Client: My starting design is a nanobody against a bacterial aminoglycoside nucleotidyltransferase. How does it sit?

Target: MKSEDVLQIVTWLERAEIPVWLDGGWGVDALLSQQTRSHSDLDLVVRLEDAGQIEQTLAIYQFAIILNELPTRFVMKDANCRSVDFHTVQQDSSGQLIQVLQDGSPFHYPQDSLAGQGRIDSNVISCITPEAQMLCHTGYNPQAKDIHDVRLLQQYFNLPLPEEYVGVVTGSE

Starting nanobody: QLQLVESGGGLVQAGGSMRLSCAASRNVVNQRVGWHRQAPGKQRELVAKIVGSKTDYADSVKGRFTISRDNTKNTVYLQMNSLKVEDTAVYYCAAIEFRSGSAYWGQGTQVTVSS

Consultant: Numbering sequentially along each chain, the binder's CDR3 lays I96 and F98 against target L101, while its R99 reaches target D23. In CDR1, N30 and Q31 rest on target Y140. All structures and outcomes here are computed predictions, not measurements.

Client: Binder I96 touches target L101 and D103. How does I to N at position 96 alter recognition?

Consultant: Predicted recognition worsens. N96 keeps only target D103, and binder F98 loses its backbone hydrogen bond to target G139. A polar amide probably suits the target's leucine poorly.

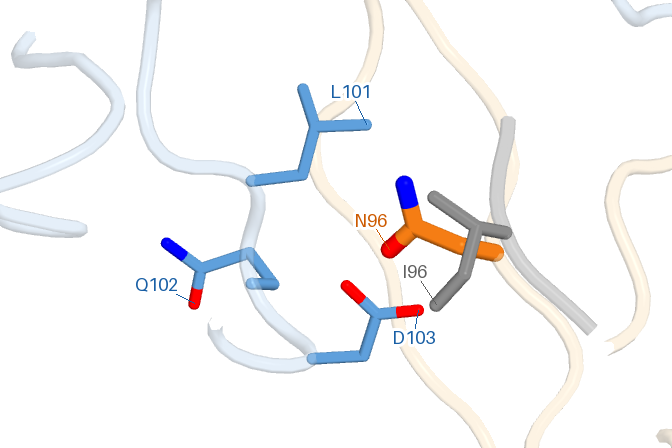
I to N at position 96, with the old side chain gray, the new one orange, and target L101, Q102 and D103 blue. The close-ups each come from a single predicted structure, whose polar contacts are dashed; the text goes by what most predictions agree on, which may be fewer bonds.

Client: Binder R99 forms a salt bridge with target D23 and contacts H87, C136 and Y140. Should R to N at position 99 go into affinity maturation?

Consultant: It is optional; predicted binding seems unaffected. N99 retains only target Y140, and the contacts don't explain why the losses cost so little.

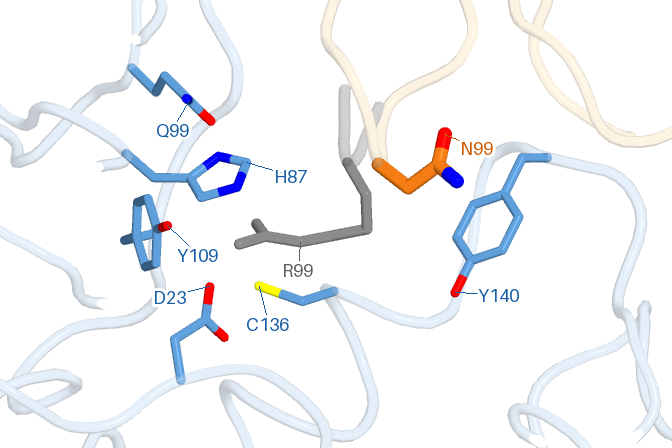
R to N at position 99, near target D23, H87 and Y140.

Client: Should I to F at position 96, replacing the isoleucine against target L101 and D103, bind worse than the parent?

Consultant: Yes, it is predicted to bind far worse. No reliable pose emerges; perhaps the ring is too bulky here.

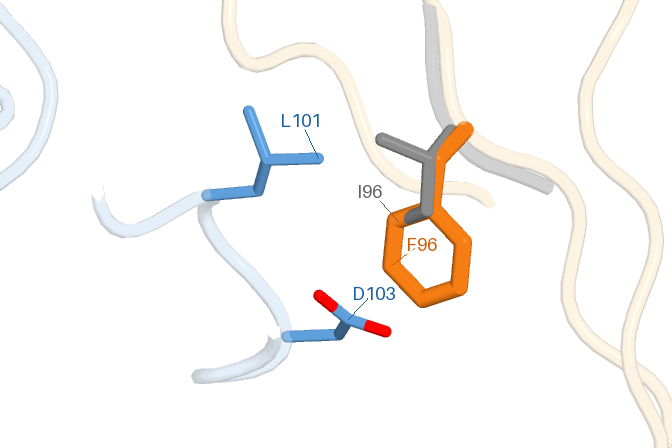
I to F at position 96, near target L101 and D103.

Client: In CDR3, A103 rests on target Q102. What does A to Y at position 103 do to recognition?

Consultant: Modelled recognition worsens sharply. The variant cannot be placed with confidence, possibly because tyrosine needs much more room.

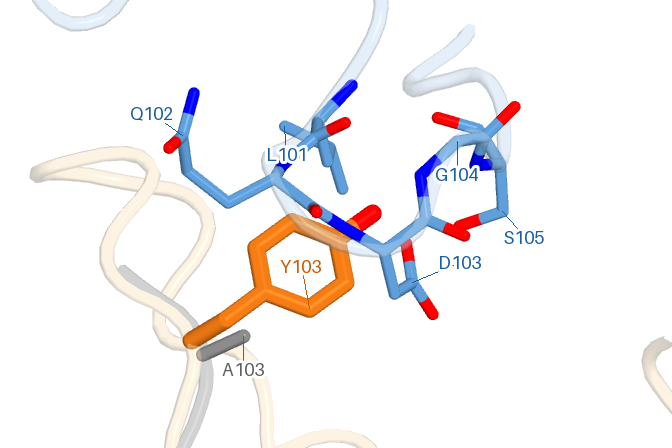
A to Y at position 103, laid onto the parent's pose beside target Q102 and D103.

Client: Binder N30 hydrogen-bonds to target N141 and the Y140 backbone, and touches E164. Is N to Y at position 30 worth including?

Consultant: You could go either way, as expected binding is similar. Y30 lies against target Y140, N141, P142 and E164, and that packing may offset its lost hydrogen bonds.

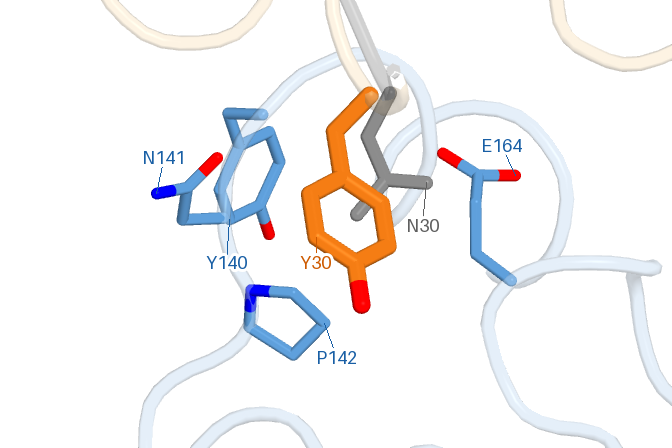
N to Y at position 30, near target Y140, N141, P142 and E164.

Client: Would N to H at position 30, replacing that same hydrogen-bonding asparagine, weaken binding?

Consultant: No, it is predicted to roughly match the parent. H30 touches target Y140, N141 and E164 without the hydrogen bonds, suggesting they are dispensable.

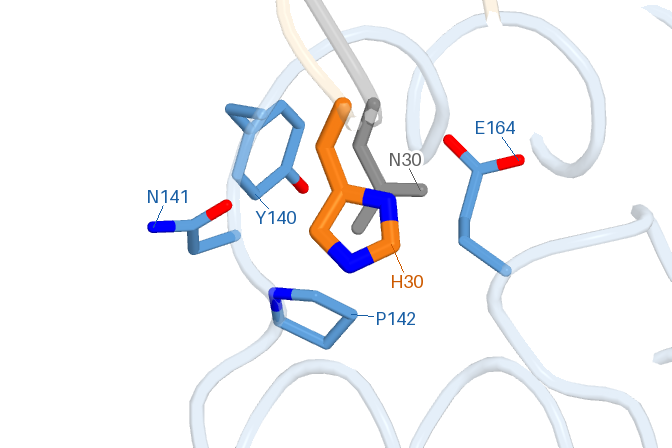
N to H at position 30, near target Y140, N141 and E164.

Client: How is recognition affected by N to G at position 30, beside target Y140, together with I to F at position 96, beside target L101?

Consultant: It is predicted to be far worse, with no trustworthy pose. The phenylalanine alone does similar harm, so the glycine's effect is unclear.

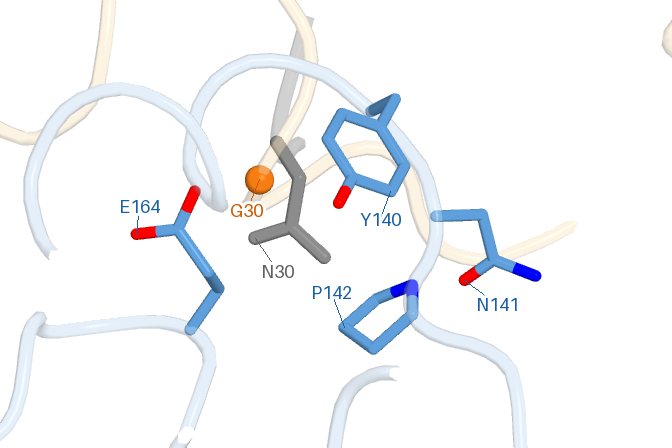
N to G at position 30, near target Y140, N141 and E164.

Client: In CDR1, R32 makes a salt bridge to target D103 and a hydrogen bond to target S105. Should R to Q at position 32 go forward?

Consultant: Yes, it seems to boost predicted binding, and this variant becomes the parent. Q32 keeps the hydrogen bond but not the salt bridge. A shorter, neutral side chain may fit more easily, though the contacts don't establish why.

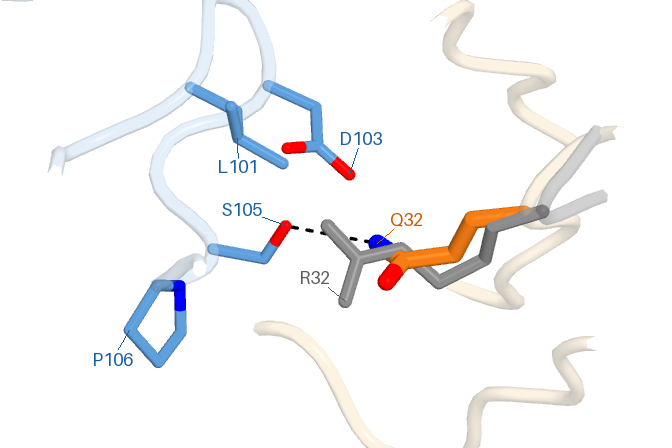
R to Q at position 32, near target D103 and S105.

Client: In this parent, R99 contacts target D23, H87, Y109, C136 and Y140. Should R to N at position 99 bind worse here?

Consultant: No, the prediction is again about level. N99 keeps only target Y140, while binder A103 gains contact with target D103. The arginine stays but appears inessential.

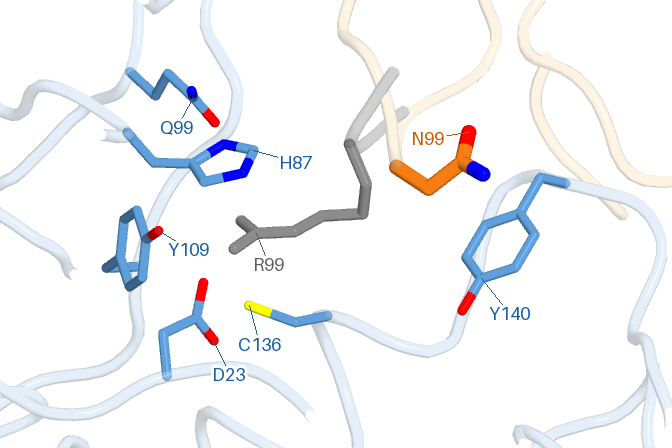
R to N at position 99, near target D23, Y109 and Y140.

Client: In CDR2, G52 only grazes target E163, and K54 has no lasting contact. How do G to R at position 52 and K to R at position 54 together alter recognition?

Consultant: Predicted recognition improves, and both join the parent. R52 packs against target E163 and E164, and R54 forms salt bridges with both. Binder K49 and S53 gain hydrogen bonds to target P106 and E163, respectively. Long, positive side chains plausibly suit this acidic loop, but neither change can be credited alone.

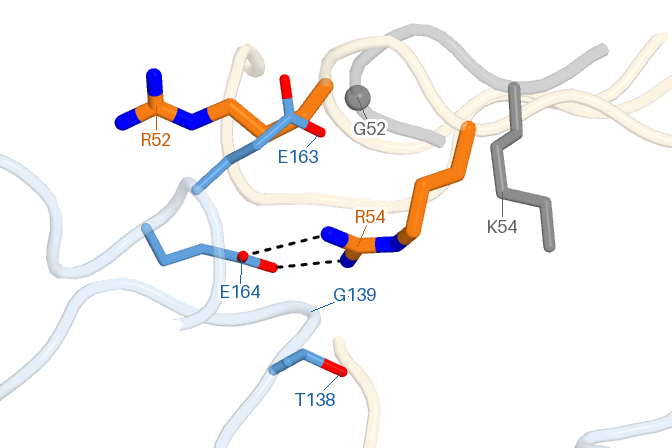
G to R at position 52 and K to R at position 54, near target E163 and E164.

Client: In CDR3, S100 leans on target R73. Does S to L at position 100 belong in the maturation round?

Consultant: It is optional, with modelled binding about unchanged. L100 meets target Y140 instead, while binder F98 loses its packing against target L101 and its bond to G139. Gains and losses may cancel.

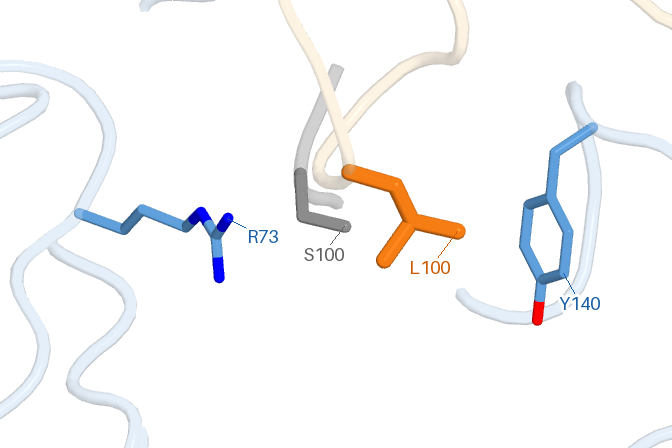
S to L at position 100, near target R73 and Y140.

Client: Would S to F at position 100, replacing that serine against target R73, fall behind the parent?

Consultant: No, expected binding is about the same. F100 reaches target H87 and Y140, but binder F98 loses the same contacts, suggesting a similar trade.

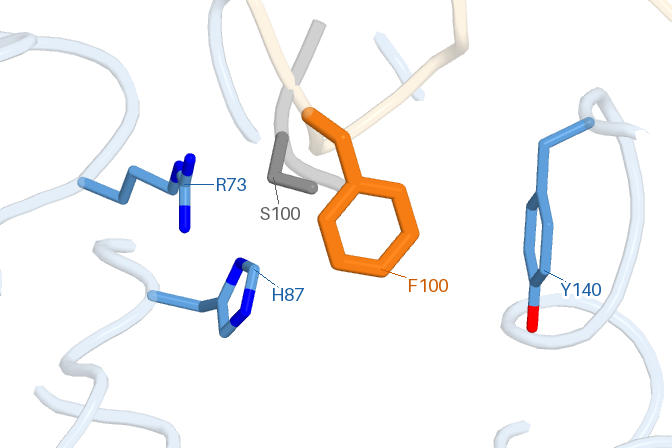
S to F at position 100, near target R73, H87 and Y140.

Client: And how does S to G at position 100, removing the side chain by target R73, affect recognition?

Consultant: Computed recognition improves, making this the parent. G100 only brushes target E69, T72 and R73, but the backbone of binder G101 gains a hydrogen bond to E69. Glycine's flexibility probably lets the loop settle more comfortably.

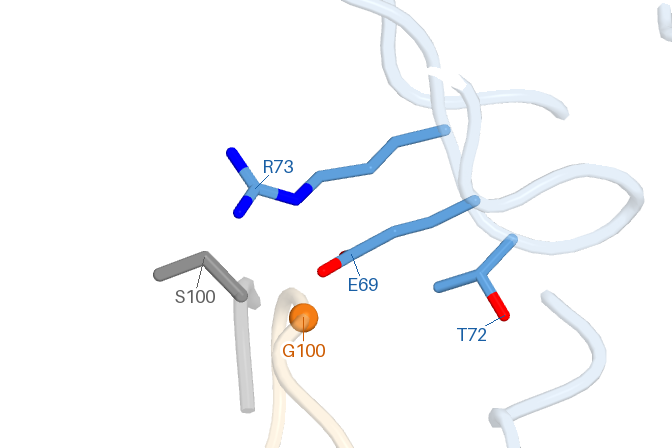
S to G at position 100, near target E69, T72 and R73.

Client: Binder R54 pairs with target E163 and E164. Should R to E at position 54 go into maturation?

Consultant: No, it seems to undermine predicted binding severely. E54 finds no stable partner, and binder S53 loses its backbone bond to target E163, although binder R52 gains a salt bridge there. Repulsion between like charges is the likely cause.

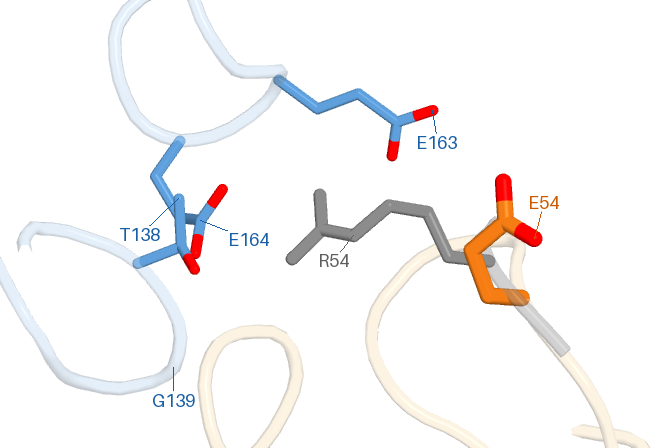
R to E at position 54, near target E163 and E164.

Client: Binder R52 lies against those same glutamates. Should R to Y at position 52 bind worse than the parent?

Consultant: No, it is predicted to bind similarly, and the parent stays. Y52 still covers both, though binder S53 and R54 lose bonds to target E163. Packing may matter more than charge at position 52.

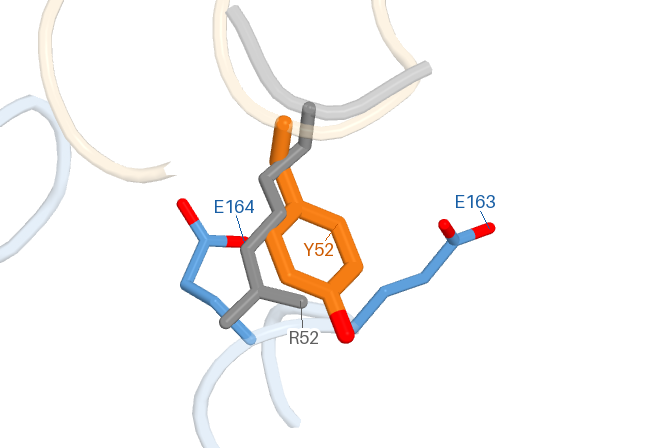
R to Y at position 52, near target E163 and E164.

Client: Which design ranks best overall?

Consultant: The one combining R to Q at position 32, G to R at position 52, K to R at position 54 and S to G at position 100. It is predicted to bind far better than the start, with a confidently modelled interface.

Its sequence: QLQLVESGGGLVQAGGSMRLSCAASRNVVNQQVGWHRQAPGKQRELVAKIVRSRTDYADSVKGRFTISRDNTKNTVYLQMNSLKVEDTAVYYCAAIEFRGGSAYWGQGTQVTVSS

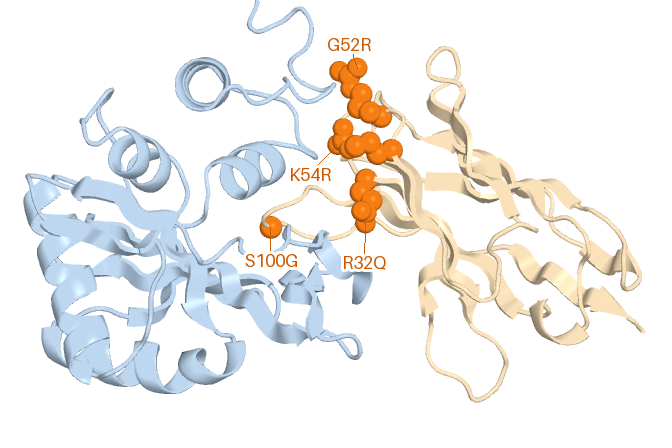
The final complex, with the target pale blue, the binder pale orange and side chains that differ from the start as orange spheres.

Client: So what does this target want from a binder?

Consultant: The predictions favor a moderately sized hydrophobic residue at binder position 96, against target L101, and arginine at 54, facing target E163 and E164, with arginine or tyrosine alongside at 52. They prefer glutamine to arginine at 32, and flexible glycine at 100. Binder F98 packs against target L101 and F107, though no variant tests it, while binder positions 30 and 99 tolerate some substitution despite their contacts. The predictions argue against asparagine or phenylalanine at 96, bulky tyrosine at 103 and negative charge at 54.